# Substitutions in a minibinder against a Nocardioides nitrate/nitrite sensor protein

The target is a nitrate/nitrite sensor protein from Nocardioides, possibly just one domain of it. The site comprises a helix, the exposed edge of a β-sheet and nearby loops.

Target sequence: MRTQAGSSESLGAAIAALARHLSDVSGMPIAVTADERTSRLRHEVEAELLRIAQEAMNNAVRHSKASVIDVHCRVHAPSAEIVVTDDGRGLQPARRDSHGLSIMRERAALIGGVLEVGPGEGGGTRVSVRVGDSSRLPTDLPSAPPTPKDRIDA

Starting 64-residue binder: MRIRFSDDEDEEPDPLFFNMLRRALRRLERALREYGEDNIESVEIRREKGIITLIFYSRRRRRQ

A model of the two together, with the target as the first chain:
């Protein structure tokens, strides 16, 4: 895979760029925090996480009547978590089974992640996605690593 | 720990900005308590129109 110079931005930085755009067009204030390390998630995982974050922020802008949106991102490869929370009126009944939520769940599943949607602490909506925190991530490479017991059992 | 602050907005901060900053600093404070300050290498804070961004970079440190 090429060095991906075009995707040298961290996932947190990419989320901040989305938030800036959304704030510009909507007037919605957004606080973005990111907890990152130097190792990166796989590009495909980052791309899907970014799409989920975008949809979650869009929903908050369009439907919450919130005064502020909080986006937190933690990238400790191979695991990651994104949480989008607003202080608005919460998930409206007509939107609980919306197309947007179904798509976000499908995207999460594609990368082995789990999407959760529920009430936020301030009365609004909280959307979270987690990947990689279960132990079975076959990210390591080919051929079994030298096992600690490569030896003949004596 | 290295700290960098960028302020890309000319307008005076409003109360909403300080609320957003407080939220972001609370997350950093939690991380400092959880990881230890020696394990956070740097923090970047940026104010722009309508958003605040706080990114911190943590080190994968073996805790003996």
């Amino acid at each position: 895979m090429r060095t991906q110079a075009g995707s040298s931005e961290s996932l947190g930085a990419a989320i901040a760029a989305l938030a800036r755009h959304l704030s510009d067009v909507s007037g919605m204030p957004i606080a973005v925090t990111a907890d990152e390390r130097t190792s990166r998630l796989r590009h495909e995982v980052e791309a899907e996480l970014l799409r989920i974050a975008q949809e979650a922020m869009n929903n908050a802008v369009r439907h919450s009547k919130a005064s502020v949106i909080d986006v937190h991102c933690r990238v400790h490869a191979p695991s990651a978590e994104i949480v989008v929370t607003d202080d608005g009126r919460g998930l409206q009944p007509a939107r609980r089974d919306s197309h947007g939520l179904s798509i976000m769940r499908e995207r999460a599943a594609l990368i082995g992640g789990v999407l959760e949607v529920g009430p936020g602490e301030g009365g609004g909506t909280r959307v979270s996605v987690r990947v990689g925190d279960s132990s079975r991530l076959p990210t390591d490479l080919p051929s079994a690593p030298p096992t600690p017991k490569d030896r003949i059992d004596a | 720990m290295r700290i960098r602050f960028s302020d890309d907005e000319d307008e005076e901060p409003d109360p909403l900005f300080f609320n957003m900053l407080r939220r972001a600093l609370r997350r950093l404070e939690r991380a400092l308590r959880e990881y230890g300050e020696d394990n956070i290498e740097s923090v970047e804070i940026r104010r722009e129109k309508g958003i605040i961004t706080l990114i911190f970079y943590s080190r994968r440190r073996r805790r003996q």

The binder's third strand pairs with the target's edge strand, Ile30 to Glu36, while the binder's first helix lies across the sheet. Every structure and effect described here is computed, and no binding was measured. Each step alters the working design, the best binder so far, and is compared with it.

## Step 1: Ile52 to Leu

With Ile52 changed to Leu, predicted binding is stronger, and the substitution is kept. Both residues make the same backbone hydrogen bonds to target Ile30 and Val32, so local contacts do not explain the gain. Moving the side chain's branch away from the backbone may subtly reseat the binder, whose Tyr35 now reaches target His76.

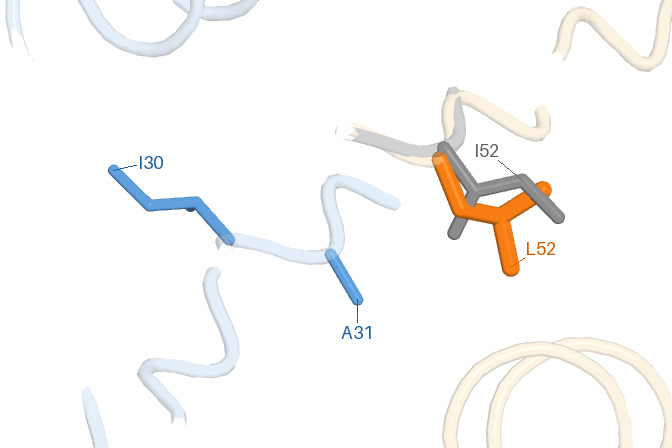
Ile52 to Leu near target Ile30 and Ala31, with the old side chain gray, the new one orange and target residues blue. Here and below, any dashes link polar atoms that lie close in one sampled model; the text goes by what most predictions agree on, which may be fewer bonds.

## Step 2: Leu16 to Phe

Replacing Leu16 with Phe is expected to reduce affinity. In the binder's first helix, leucine rests against target Pro29, whereas phenylalanine finds no consistent partner. The rigid ring is probably too bulky for this spot.

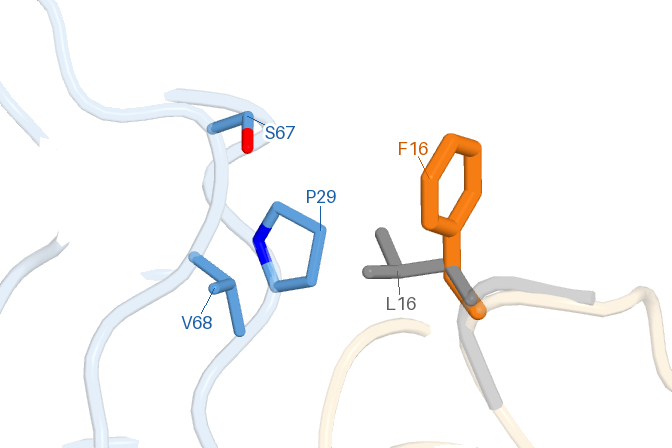
Leu16 to Phe beside target Pro29, Ser67 and Val68.

## Step 3: Tyr35 to His

Tyr35 to His is strongly disfavored by the calculation. This helix tyrosine hydrogen-bonds to target Asp35 and lies against both that residue and target His76. Histidine retains the hydrogen bond but loses the packing, suggesting that the larger ring matters as well as the polar tip.

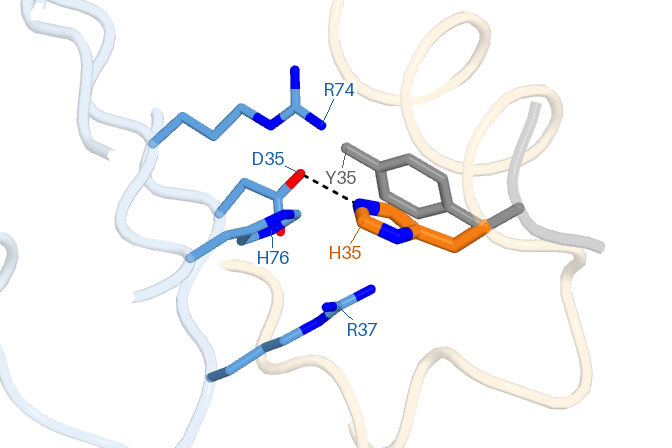
Tyr35 to His among target Asp35, Arg37, Arg74 and His76.

## Step 4: Glu48 to Lys and Ser58 to Thr

Changing Glu48 to Lys and Ser58 to Thr gives much weaker predicted binding, and the binder cannot be placed reliably. Glu48, in the binder's second strand, forms a salt bridge with target Arg20, which lysine would be expected to repel. Threonine adds a branch where binder Ser58 pairs with the backbone of target Glu36. Either could contribute.

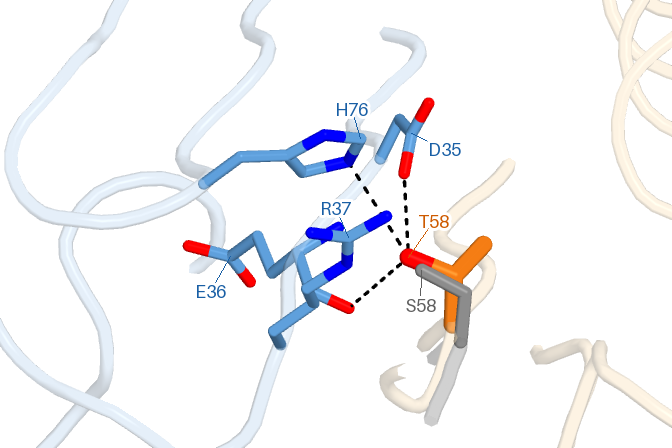
Ser58 to Thr near target Asp35, Glu36, Arg37 and His76.

## Step 5: Arg27 to Asn and Ile51 to Arg

Arg27 to Asn with Ile51 to Arg is predicted to destabilize the complex greatly, leaving its geometry uncertain. From the binder's helix, Arg27 contacts target Thr33 and His72 and forms a salt bridge with target Asp70; asparagine is shorter and uncharged. Binder Ile51 leans on target Ala19 and Arg20, where another arginine could bring repulsion. The two effects cannot be separated.

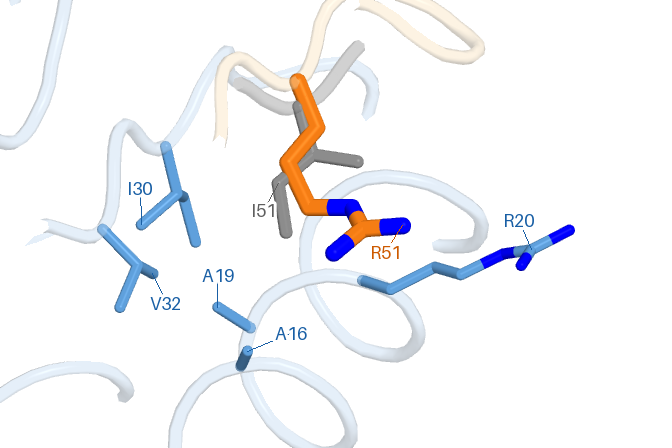
Ile51 to Arg with target Ala16, Ala19, Arg20, Ile30 and Val32.

## Step 6: Ile51 to Tyr

The Ile51 to Tyr variant is predicted to bind far worse. Tyrosine still touches target Arg20 but trades target Ala19 for Ile30. The space between the target's helix and edge strand probably suits a compact aliphatic group better than a long aromatic one.

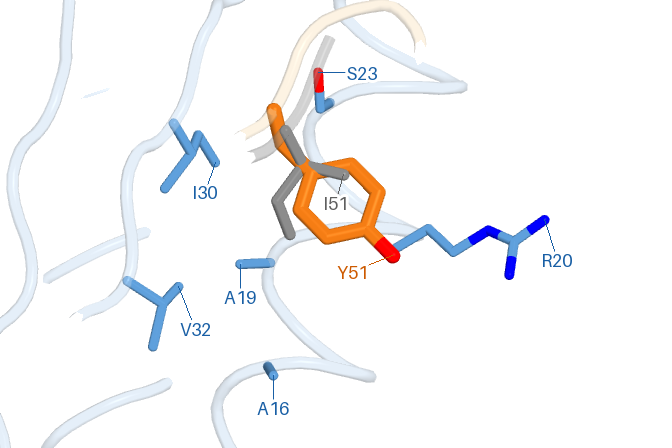
Ile51 to Tyr with target Ala16, Ala19, Arg20, Ser23, Ile30 and Val32.

## Step 7: Leu52 to Ala and Thr53 to His

Together, Leu52 to Ala and Thr53 to His are expected to reduce affinity sharply, and no dependable arrangement emerges. Both lie in the binder's pairing strand. Alanine may remove support for the bonds to target Ile30 and Val32, while histidine may crowd target Ala16 and Val32, which threonine only grazes.

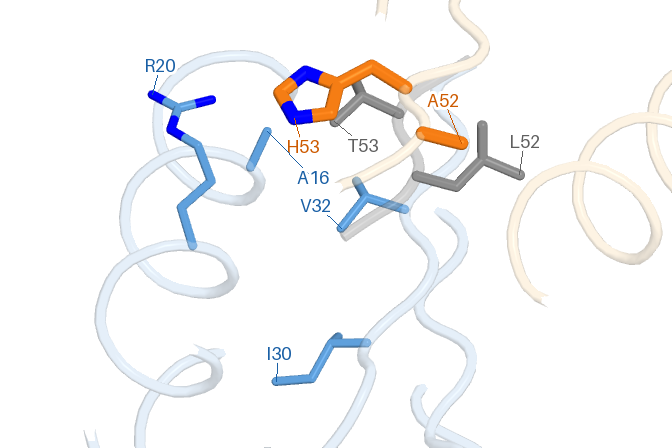
Leu52 to Ala and Thr53 to His near target Ala16, Arg20, Ile30 and Val32.

## Step 8: Ala24 to Gly and Arg27 to Leu

The calculation heavily disfavors Ala24 to Gly combined with Arg27 to Leu, and cannot dock the variant with certainty. Binder Ala24 only brushes target Thr33, but glycine tends to loosen helices. Leucine cannot reproduce arginine's salt bridge to target Asp70 or its hydrogen bond to target His72. Both explanations are plausible.

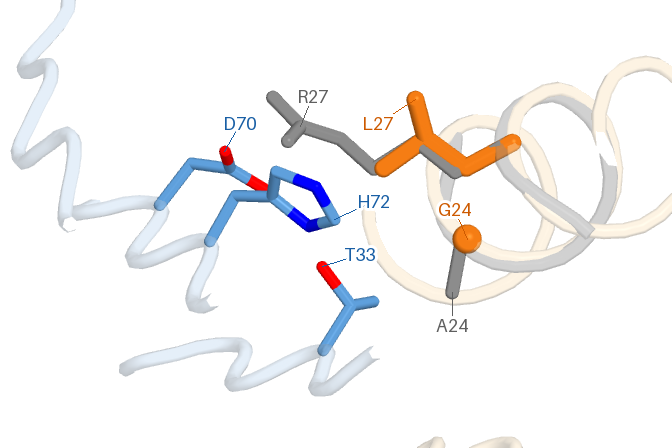
Arg27 to Leu and Ala24 to Gly, overlaid on the earlier design's pose, with target Thr33, Asp70 and His72.

## Step 9: Thr53 to Val and Arg60 to Glu

Thr53 to Val with Arg60 to Glu is expected to enhance affinity, and both join the working design. Valine swaps threonine's hydroxyl for a methyl and settles against target Ala16. In the binder's tail, Arg60 hardly meets target Arg37, but glutamate lies along it and hydrogen-bonds to the backbone of target Thr38 and to Ser39. An acid should suit this positive neighbor, though neither substitution is tested alone. Binder Arg27 also gains a hydrogen bond to target Thr33, and binder Arg30 reaches target Pro138.

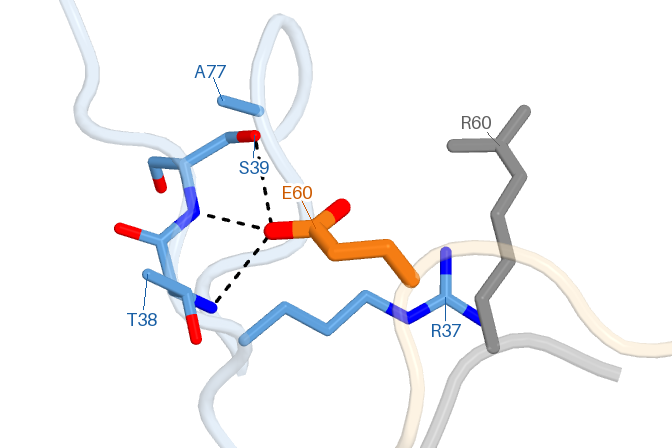
Arg60 to Glu beside target Arg37, Thr38, Ser39 and Ala77.

## Step 10: Ser58 to Val

Predicted binding is weaker when Ser58 becomes Val. The backbone bond to target Glu36 survives and valine touches target Arg37, but binder Tyr57 loses target Glu36 and binder Arg30 loses target Pro138. A branched side chain at this end of the strand may nudge the binder out of position.

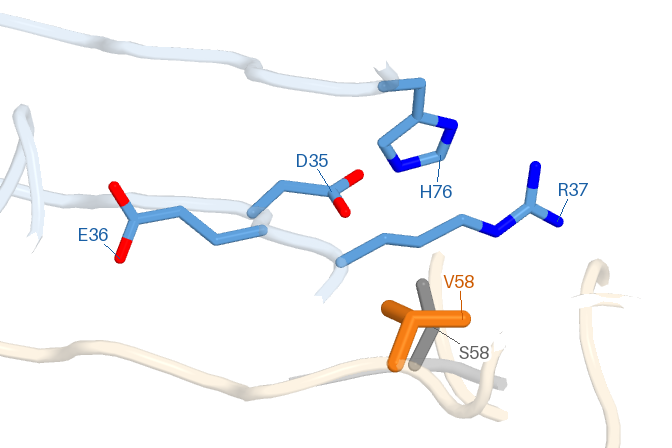
Ser58 to Val near target Asp35, Glu36, Arg37 and His76.

## Step 11: Arg27 to Phe and Arg30 to Asp

With Arg27 changed to Phe and Arg30 to Asp, the binder is predicted to bind worse. The ring covers target Thr33, Asp35 and His72 but gives up arginine's hydrogen bonds and its salt bridge to target Asp70. Aspartate, further along the helix, drops the contact with target Pro138. The added packing apparently does not offset these combined losses.

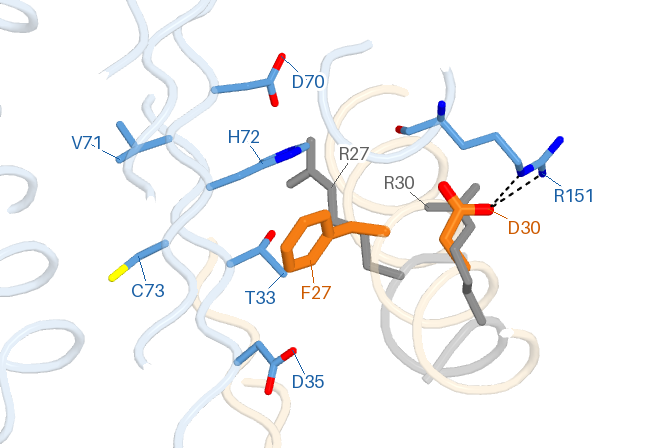
Arg27 to Phe and Arg30 to Asp with target Thr33, Asp35, Asp70, His72 and neighbors.

## Step 12: Ile55 to Met and Ser58 to Val

Pairing Ile55 to Met with Ser58 to Val is predicted to destabilize the complex. In the binder's pairing strand, methionine keeps isoleucine's contacts with target Ala13 and Ala34 and extends to Gly12. Valine touches target Arg37 and His76, while binder Arg27 loses its hydrogen bond to target Thr33. Since the valine is unfavorable alone, methionine's own effect is unclear.

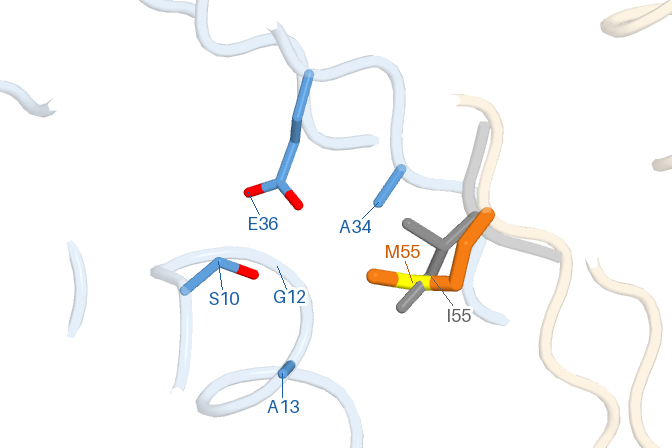
Ile55 to Met with target Ser10, Gly12, Ala13, Ala34 and Glu36.

## Step 13: Leu16 to Thr

Leu16 to Thr leaves predicted binding essentially unchanged, so leucine stays. Both residues touch target Pro29 and Val68. Given the phenylalanine result, modest size seems more important here than being wholly nonpolar.

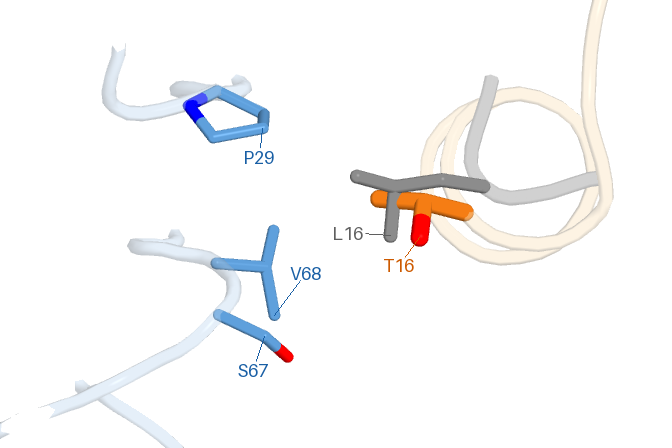
Leu16 to Thr beside target Pro29, Ser67 and Val68.

## Step 14: Leu52 to Phe

Substituting Phe for Leu52 is expected to reduce affinity greatly. The backbone bonds to target Ile30 and Val32 persist and the ring adds contact with target Ala31, but binder Ile51 loses target Ile30. The extra bulk may disturb the fit around the paired strands.

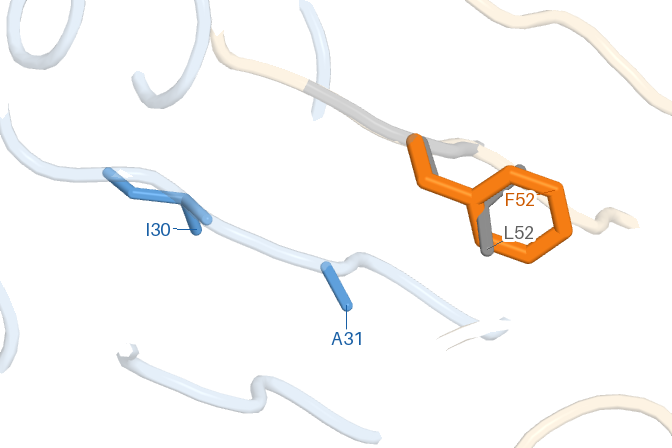
Leu52 to Phe near target Ile30 and Ala31.

## Step 15: Ala24 to Arg and Gly50 to Val

Ala24 to Arg plus Gly50 to Val makes predicted binding much weaker, with no trustworthy binding geometry. Arginine may not fit where alanine skims target Thr33. Binder Gly50, in the loop before the pairing strand, hydrogen-bonds through its backbone to target Ser23 and Ile30, a close approach that valine could obstruct. Neither can be singled out.

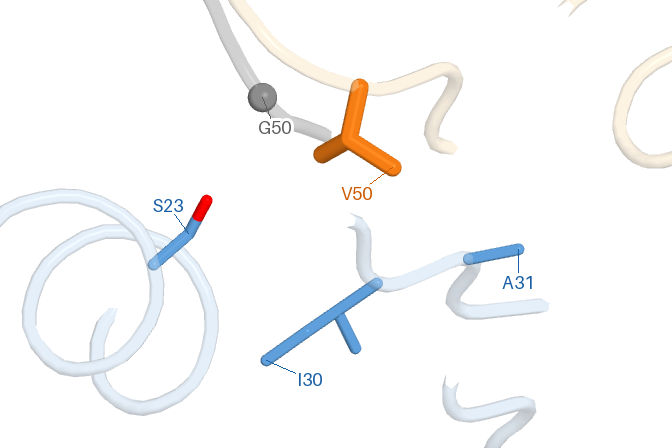
Gly50 to Val, overlaid on the earlier design's pose, with target Ser23, Ile30 and Ala31.

## Step 16: Phe56 to Ile

Phe56 to Ile is disfavored by the calculation. Isoleucine preserves the backbone bonds to target Ala34 and Glu36 but loses the ring's packing against target Ala34 and Asp35. This strand position seems to need the broad aromatic face.

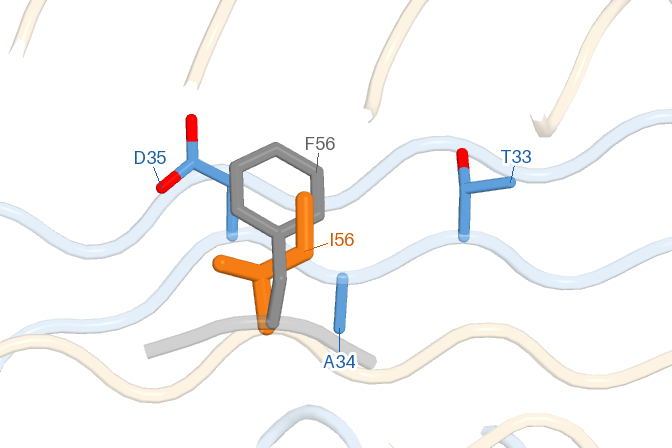
Phe56 to Ile with target Thr33, Ala34 and Asp35.

## Step 17: Arg23 to Ile

The Arg23 to Ile variant is predicted to bind about equally well and is not adopted. This helix position loses its salt bridge to target Asp70, which isoleucine scarcely reaches. The bridge may be dispensable because binder Arg27 also serves that aspartate.

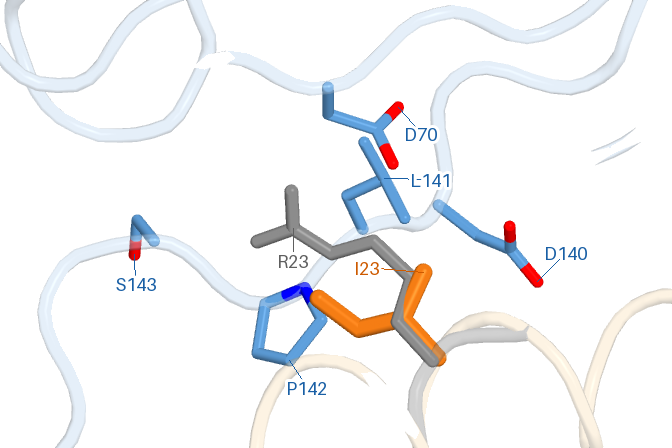
Arg23 to Ile near target Asp70, Asp140, Leu141, Pro142 and Ser143.

## Step 18: Met20 to Val and Glu48 to Gln

Met20 to Val alongside Glu48 to Gln is predicted to destabilize the complex severely. In the binder's helix, valine keeps methionine's contacts with target Ala31 and Val68 and adds Pro29 and Ile30. Glutamine replaces the salt bridge to target Arg20 with a neutral hydrogen bond, and binder Gly50 loses its bond to target Ser23. The missing charge may matter, as may a shift around the shorter valine.

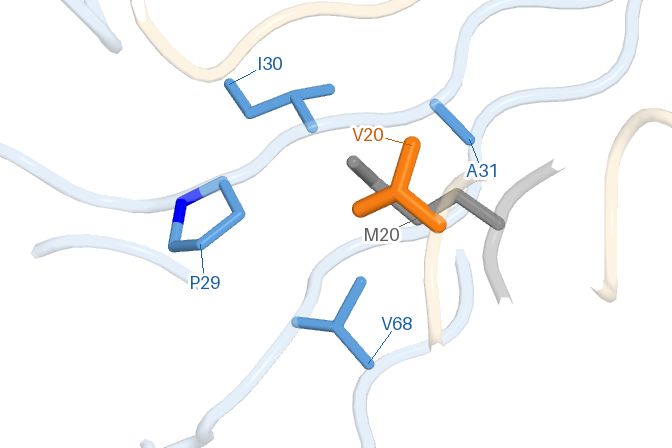
Met20 to Val among target Pro29, Ile30, Ala31 and Val68.

## Step 19: Ile55 to Phe

Changing Ile55 to Phe gives weaker predicted binding. The ring adds target Gly12 to the existing Ala13 and Ala34 contacts, but the binder's helix loses interactions with target Pro29, Thr33 and Pro138. A larger group against the target's helix may tilt the whole binder.

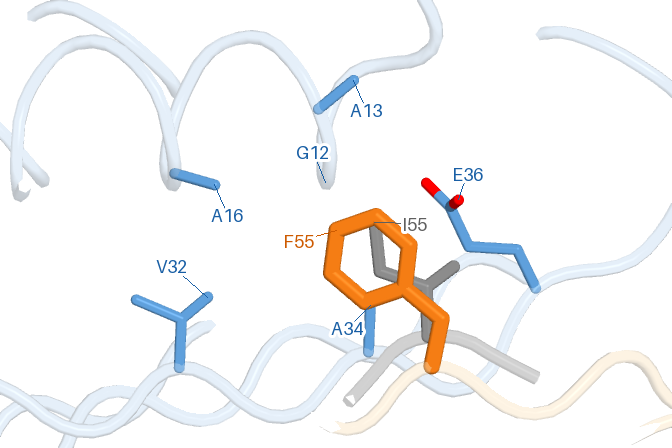
Ile55 to Phe with target Gly12, Ala13, Ala16, Val32, Ala34 and Glu36.

## The resulting design

The best design overall carries Ile52 to Leu, Thr53 to Val and Arg60 to Glu. It is predicted to bind better than the starting binder, with a confidently modelled interface.

Final sequence: MRIRFSDDEDEEPDPLFFNMLRRALRRLERALREYGEDNIESVEIRREKGILVLIFYSRERRRQ

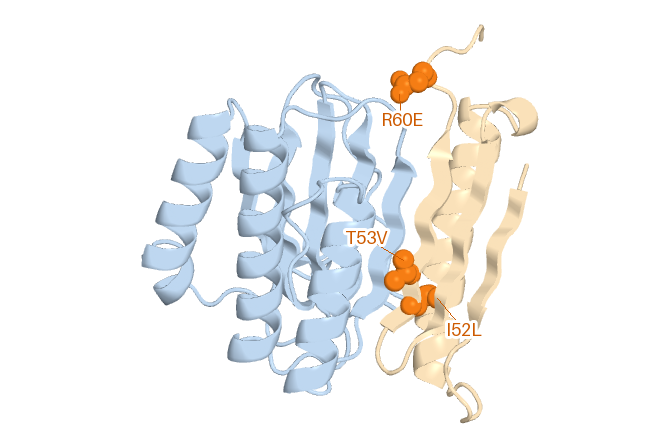
The final complex, with the target pale blue, the binder pale orange and side chains that differ from the start as orange spheres.

## What this target wants from a binder

The predictions favor a binder strand, Gly50 to Ser58, paired backbone to backbone with the target's edge strand. Along it they prefer aliphatic residues, Ile51, Leu52, Val53 and Ile55, followed by aromatic Phe56 and small Ser58. In the binder's helix, they favor Tyr35 against target Asp35 and His76.

Charges that complement the target also appear useful: binder Arg27 at target Asp70, binder Glu48 at target Arg20, and binder Glu60 beside target Arg37. These positions, like binder Met20, Ala24, Gly50 and Val53, are only varied in pairs, so their individual importance is less certain. Binder position 16 tolerates threonine, and position 23 isoleucine.

The calculations argue against aromatic rings at binder positions 16, 51, 52 and 55, smaller replacements for Tyr35 or Phe56, and branching at position 58. A new local contact often comes with losses elsewhere, so the predictions favor side chains that fit without unsettling the rest of the interface.